Designing a nanobody against ubiquitin-related modifier 1

The target is ubiquitin-related modifier 1 from Pleosporineae.

Target sequence: MSDDATIPITIEFSGGLEILFANQKKYNLSLPTKDESGEPATVAFLVRYLCDHIMKDPRKELFVLDDTVRPGILVLINEADWELEGEDKYQVQKDDHIMFVSTLHGG

Starting nanobody, numbered sequentially rather than by an antibody scheme: QVKLEESGGGLVQAGGSLRLSCAASERLSSDAAMAWFRQAPGAEREFVAVIVGEDDETYYADSVKGRFTISRDNAKVTVYLQMNNLKREDTAVYFCAVREVEYDGGRLSSKYYWGQGTQVTVSS

Co-folded model of the target and the binder:
């Protein structure tokens, strides 16, 4: 059986960031395994996916700056700081839990 | 550069309590996040707790929720971790971290500053 099209992951938003996502803090997603160019899905792709498919608020700049997670947002990949995992180049894995924590409040 | 100094680590019996402190060398911005991470031997450094924003919103790893409490002083110079009902799996070096937003070449960026760590050992 092939399930290469998507993988299950959990996304969590905190620190007011959930306002951009219909005030829902936790999402169980089926993330495509390949990005727009056919390369393996990374956190960079995940962030674009969240903006394009999940975000309900037009203020993308509160989540993304310069094609990456806005400075001031803590990114935890399975309870590890993403700086330890390669930041936005981390290849997303099945059953990953990725948390975004921000001090942003709709500014 | 911000420098962080942890204190309060030590040896404690299972079920006991310990309070960690971390002092920043200078006042932090209102956007600063202050956090605790821990690293057991042979493991990756893992998230424990974070306190963010002017309202001191807090978030915890599932493994410590209900047992640990992060707080900080009004000047946001010192962050604390109150650890209650300690278990053997809580044994680790605990690191204080601060996330600061900086201008870097005219653009905003963020960087973690890490303390040197304080050892917590929980005995039976």
């Amino acid at each position: 059986m092939s399930d290469d099209a998507t993988i299950p992951i959990t996304i969590e938003f905190s620190g007011g960031l959930e306002i951009l996502f219909a005030n829902q803090k936790k999402y169980n997603l089926s993330l495509p395994t390949k990005d727009e160019s056919g390369e393996p899905a990374t956190v960079a792709f995940l962030v674009r996916y969240l903006c394009d498919h999940i975000m309900k608020d037009p203020r993308k700049e509160l989540f993304v700056l310069d094609d990456t997670v806005r400075p001031g947002i803590l990114v935890l990949i399975n309870e590890a700081d993403w700086e330890l995992e390669g930041e936005d180049k981390y290849q997303v894995q099945k059953d990953d839990h990725i948390m975004f924590v921000s001090t942003l409040h709709g500014g | 550069q911000v420098k962080l100094e942890e204190s309060g680590g030590g040896l404690v019996q299972a079920g006991g309590s310990l309070r960690l402190s971390c002092a920043a060398s200078e006042r932090l911005s209102s956007d600063a996040a202050m956090a605790w991470f821990r690293q057991a031997p042979g493991a990756e450094r893992e998230f424990v707790a974070v306190i963010v924003g002017e309202d001191d919103e807090t978030y915890y790893a599932d493994s410590v929720k209900g047992r640990f409490t992060i707080s900080r002083d009004n000047a946001k110079v010192t962050v604390y971790l109150q650890m209650n009902n300690l278990k053997r799996e809580d044994t680790a070096v605990y690191f204080c971290a601060v996330r600061e937003v900086e201008y870097d070449g005219g653009r905003l960026s963020s960087k973690y500053y890490w303390g040197q760590g304080t050892q917590v050992t929980v005995s039976s």

All structures and binding effects here are computed, not measured.

1. The first step edits the binder with V50->K in CDR2 and S109->H in CDR3. V50 rests against target L74, while S109 grazes target P71. By the model's reckoning, this variant is a much weaker binder than the running best, here the starting design. It yields no reliable pose, perhaps because a charged lysine is costly to bury beside a leucine.

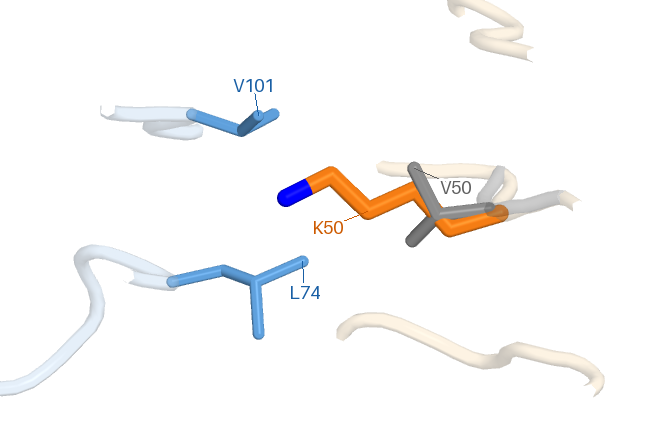
V50->K, laid onto the earlier design's pose near target L74 and V101, with the old side chain gray, the new one orange and target residues blue. These views use one predicted model apiece and draw its polar contacts as dashes; the description keeps to bonds found in a majority of the models.

2. Next come D31->N in CDR1 and R99->S in CDR3. D31 brushes target T103; R99 lies against target I73 and L74 and hydrogen-bonds to the I73 backbone. The pair seems, in the prediction, unfavorable to binding. The complex cannot be placed with confidence, but serine is probably too short to cover L74.

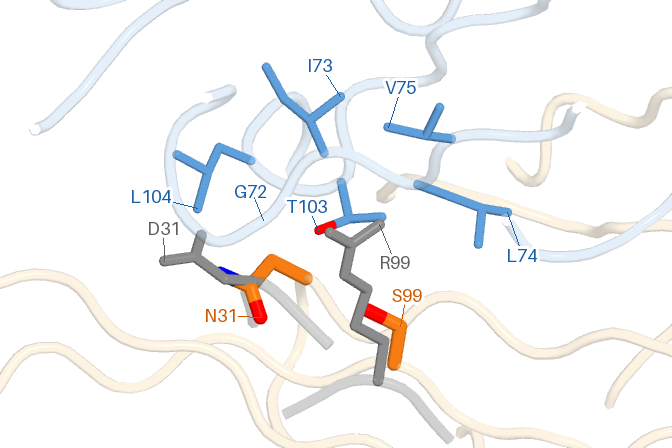
R99->S and D31->N near target I73, L74 and T103.

3. This step pairs Y59->A in CDR2 with L108->F in CDR3. Y59 covers target S14, G15, M99 and V101 and hydrogen-bonds to the G15 backbone; L108 skims target R70 and P71. With both in place, predicted binding is about the same as for the running best, which is retained. A59 makes only faint contact, but F108 settles on target P71, and binder V50 and E57 meet target V101 and G15, respectively. These gains may offset the lost ring.

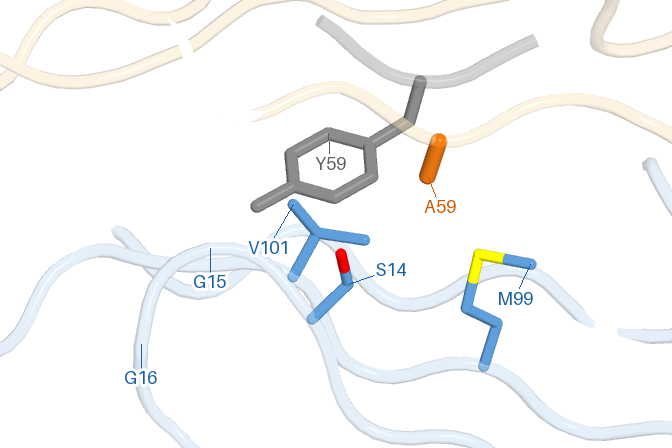
Y59->A near target S14, G15, M99 and V101.

4. Y59->F removes the hydroxyl from the ring beside target G15, and R107->S replaces a CDR3 arginine that forms a salt bridge with target D66. After these edits, the binder is expected to hold on far more loosely than the running best does. No dependable pose emerges. Since a design with alanine at 59 held its ground, the missing hydroxyl is not a sufficient explanation, and the lost charge may matter.

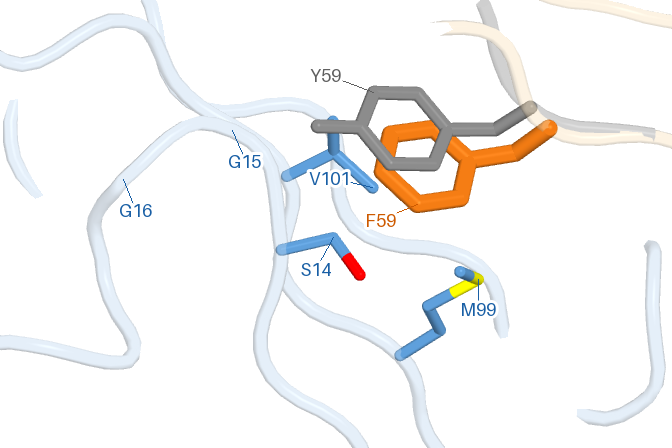
Y59->F near target S14, G15, M99 and V101.

5. E57->K reverses a CDR2 charge lightly touching target G15 and H105, and L108->Y enlarges the residue at the edge of target R70 and P71. The edits may render the binder much less potent than the running best, according to the model. Without a trustworthy pose, contacts cannot explain this, although the earlier F108 suggests that a ring as such can fit.

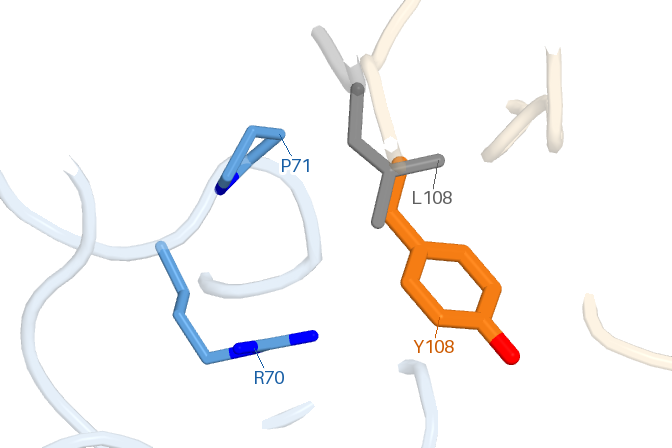
L108->Y near target R70 and P71.

6. Y59->S shrinks the tyrosine over target S14 and G15, while S110->Y enlarges a CDR3 serine resting on target P71. Following these edits, computed binding is sharply reduced. The binder's placement is uncertain. A small residue at 59 was tolerated in step 3, so crowding at 110 is a reasonable suspicion.

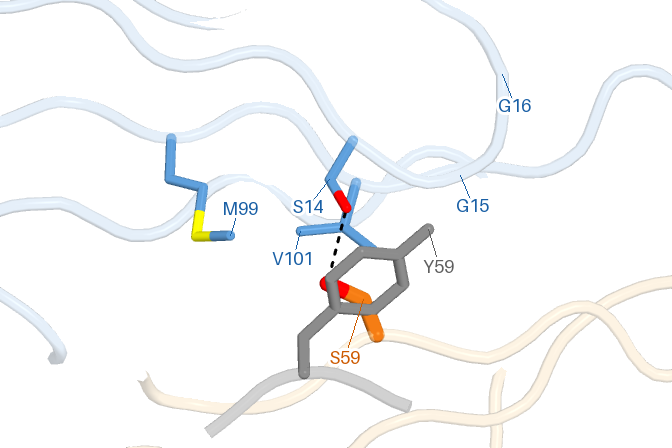
Y59->S near target S14, G15, M99 and V101.

7. Two CDR3 edits follow, S110->N and Y112->R. S110 sits on target P71; Y112 lies against target L74 and D81 and hydrogen-bonds to D81. By the model's reckoning, the variant is a much stronger binder and becomes the running best. N110 keeps P71 and adds a hydrogen bond to the target G72 backbone, R112 forms a salt bridge with target E83, and binder D31 meets target L104. Both edits plausibly help, one engaging an exposed loop backbone and the other an acidic patch.

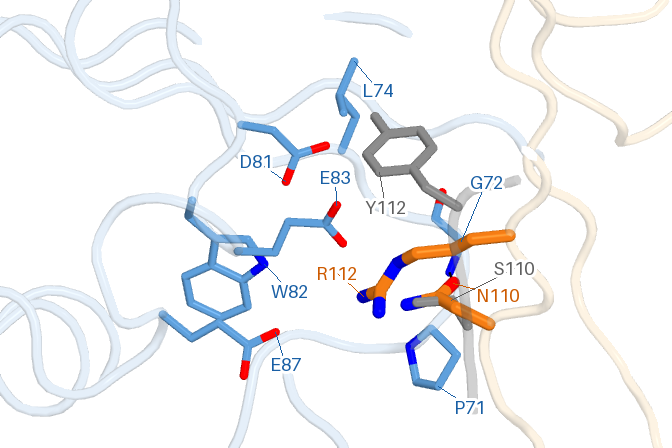
Y112->R and S110->N near target P71, G72, D81 and E83.

8. The next edits are L108->G and S109->R. In the new running best, L108 packs against target L65 and P71, while S109 hardly reaches P71. The combination appears unfavorable to modelled binding. Both new residues merely graze P71. Glycine gives up a hydrophobic contact and may loosen the loop, while arginine finds no acidic partner.

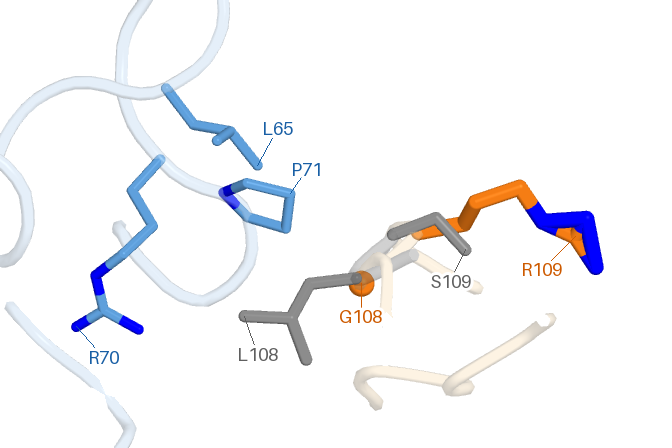
L108->G and S109->R near target L65, R70 and P71.

9. A33->S alters a CDR1 residue touching target T103, and D55->T alters a CDR2 residue with no consistent contact. With these in place, predicted binding is weaker than for the running best. S33 keeps T103 and T55 reaches target H105. Binder D62 now touches target E79, while binder E46 no longer lies near that like charge. These contacts do not readily explain the decline.

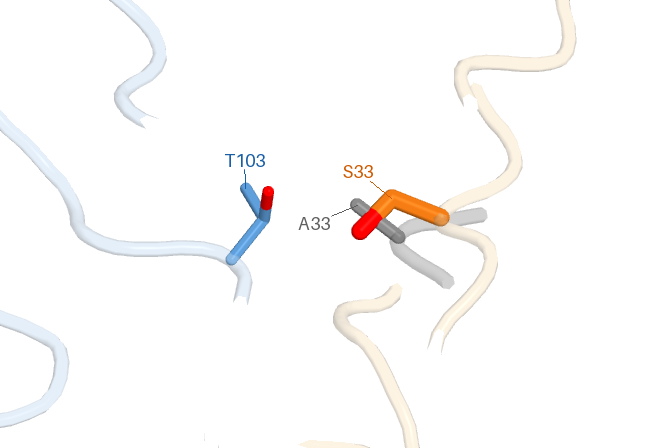
A33->S beside target T103.

10. A33->G removes the methyl group against target T103, and R112->Y replaces the arginine paired with target E83. The binder is now expected to hold on much more loosely than the running best does. G33 scarcely reaches T103, and Y112 touches E83 without a salt bridge. Lost packing and lost charge pairing could both contribute.

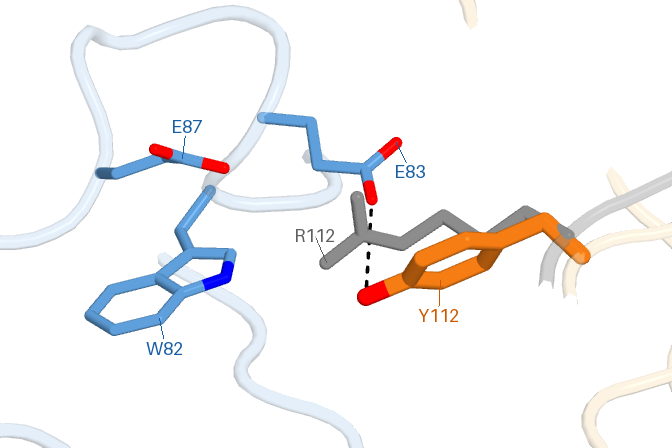
R112->Y near target W82, E83 and E87.

11. G53->D adds a side chain in CDR2, where glycine just brushes target T103. N110->M replaces the asparagine bonded to the target G72 backbone. The model suggests these edits render the binder far less potent than the running best. D53 meets target H105, and binder R99 pairs with target E83. M110 touches target P71 and G72 but cannot donate the hydrogen bond, a loss the new contacts apparently fail to repay.

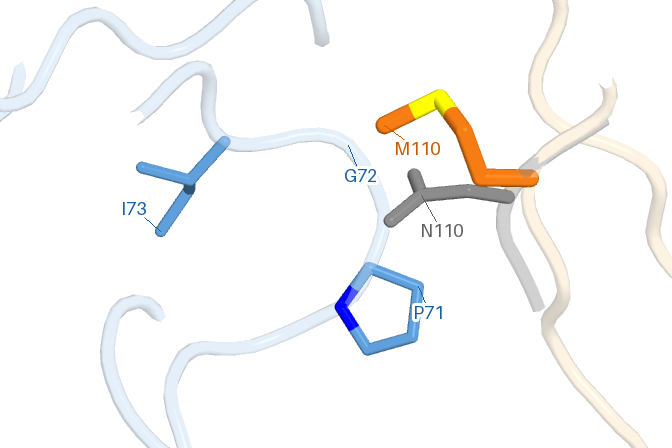
N110->M near target P71, G72 and I73.

12. V52->I lengthens a CDR2 side chain lying on target T103, and N110->Y puts a ring where asparagine engages target P71 and G72. Following these edits, predicted binding is greatly reduced, and no credible pose is found. Both designs with tyrosine at 110 have fared this way, suggesting limited room there, though I52 may also crowd the target.

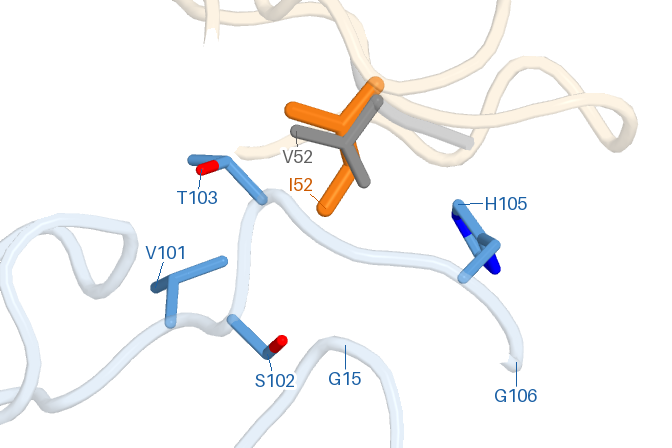
V52->I near target V101, S102, T103 and H105.

13. V52->T makes the residue against target T103 more polar at similar size. D104->S changes a CDR3 residue with no lasting target contact. By the model's reckoning, this is a stronger binder, and it becomes the running best. T52 keeps T103, and binder G53 gains a backbone-to-backbone hydrogen bond with it, although binder V50 leaves target L74. CDR2 may be seated better, but S104, which still makes no steady contact, could help indirectly by removing a charge.

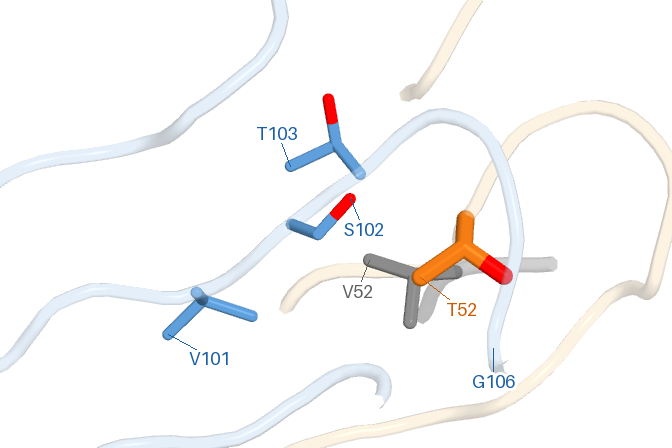
V52->T near target V101, S102, T103 and G106.

14. Binder edits V101->A and L108->T both shrink CDR3 side chains. The valine contacts target P71 and L104, and the leucine target L65 and P71. The pair seems strongly unfavorable to computed binding. The pose is unresolved, but stripping hydrophobic cover from around P71 is a likely cause.

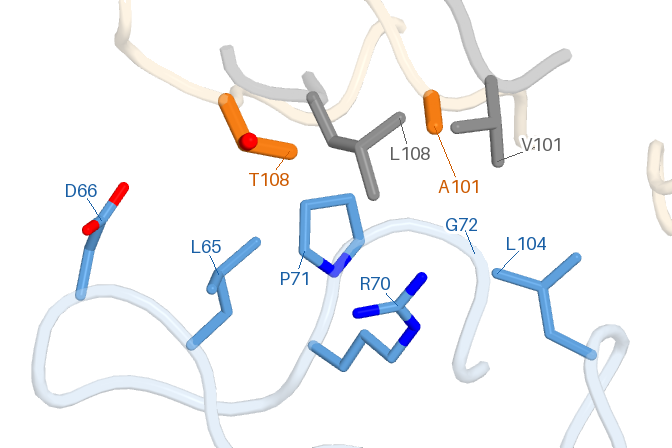
L108->T and V101->A near target L65, P71 and L104.

15. R99->L and R112->K replace two arginines. R99 now lies on target L74 and pairs with target D81, while R112 pairs with target E83. With these edits in place, predicted binding is stronger, and the variant becomes the running best. L99 keeps L74, and K112 forms salt bridges with both D81 and E83. The labor seems better divided: leucine supplies the nonpolar cover that serine could not, and one lysine serves both acids.

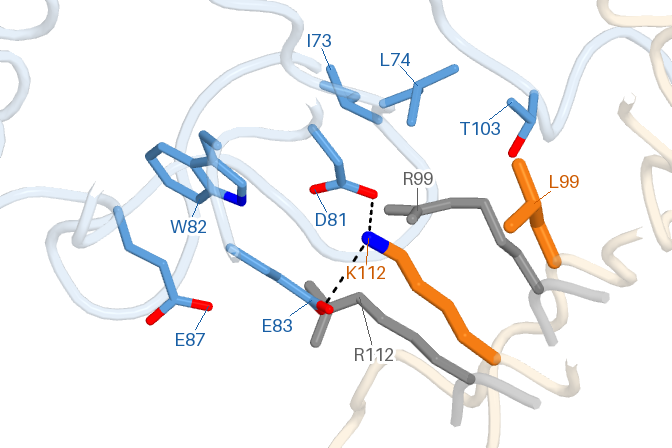
R112->K and R99->L near target L74, D81 and E83.

16. D55->N neutralizes an aspartate that now touches target G106 and hydrogen-bonds to its backbone. K112->Y replaces the lysine between target D81 and E83. After these edits, the modelled binder holds on far more loosely than the running best does. N55 loses steady contact. Y112 hydrogen-bonds to D81 and touches E83, but both salt bridges vanish. As in step 10, tyrosine appears a poor substitute for a positive charge.

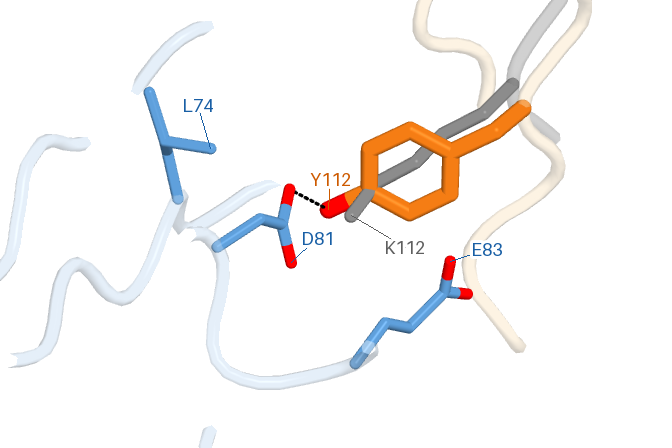
K112->Y near target L74, D81 and E83.

17. Y59->W enlarges the ring on target S14, G15 and V101, and L108->V shortens the side chain on target L65 and P71. The edits are predicted to render the binder less potent than the running best. Both new residues keep those neighbors, but W59 lacks the hydrogen bond to G15. Tryptophan may fit awkwardly, or valine less snugly; their effects cannot be separated.

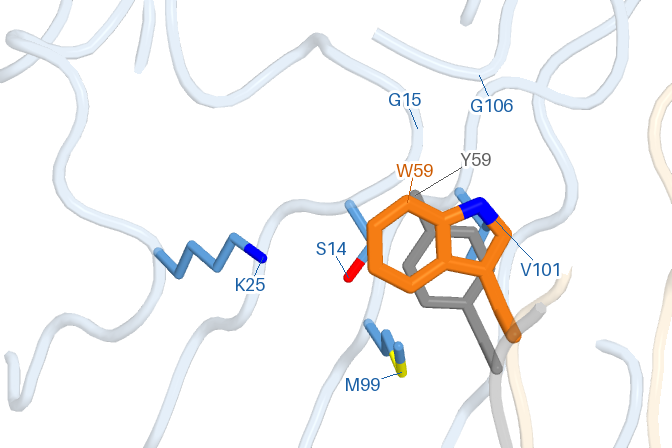
Y59->W near target S14, G15 and V101.

The best design overall comes from step 15 and carries V52->T, R99->L, D104->S, S110->N and Y112->K. It is predicted to bind far better than the start, with a confidently modelled interface.

Final sequence: QVKLEESGGGLVQAGGSLRLSCAASERLSSDAAMAWFRQAPGAEREFVAVITGEDDETYYADSVKGRFTISRDNAKVTVYLQMNNLKREDTAVYFCAVLEVEYSGGRLSNKKYWGQGTQVTVSS

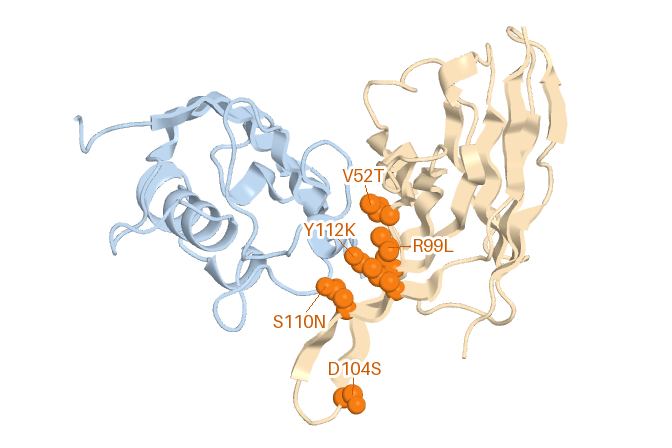
The whole final complex, with the target pale blue, the binder pale orange and side chains that differ from the start as orange spheres.

What does this target want? Because edits came in pairs, single-position preferences remain inferences. The predictions favor a positive side chain at binder 112 facing target D81 and E83, ideally lysine alongside L99, and a compact hydrogen-bond donor, asparagine, at 110 for the target G72 backbone. They favor hydrophobic cover too: binder L99 on target L74, and binder V101 and L108 around target P71. Framework F37 and F47, never edited, cover target L76.

Along the target's tail, from T103 to G106, the predictions favor small binder residues, A33, T52 and G53, with D55 reaching the end. Binder Y59 suits target S14 and G15, though it may be dispensable. They argue against tyrosine at 110 or 112, lysine at 50, and shrinking the hydrophobic side chains at 101 and 108.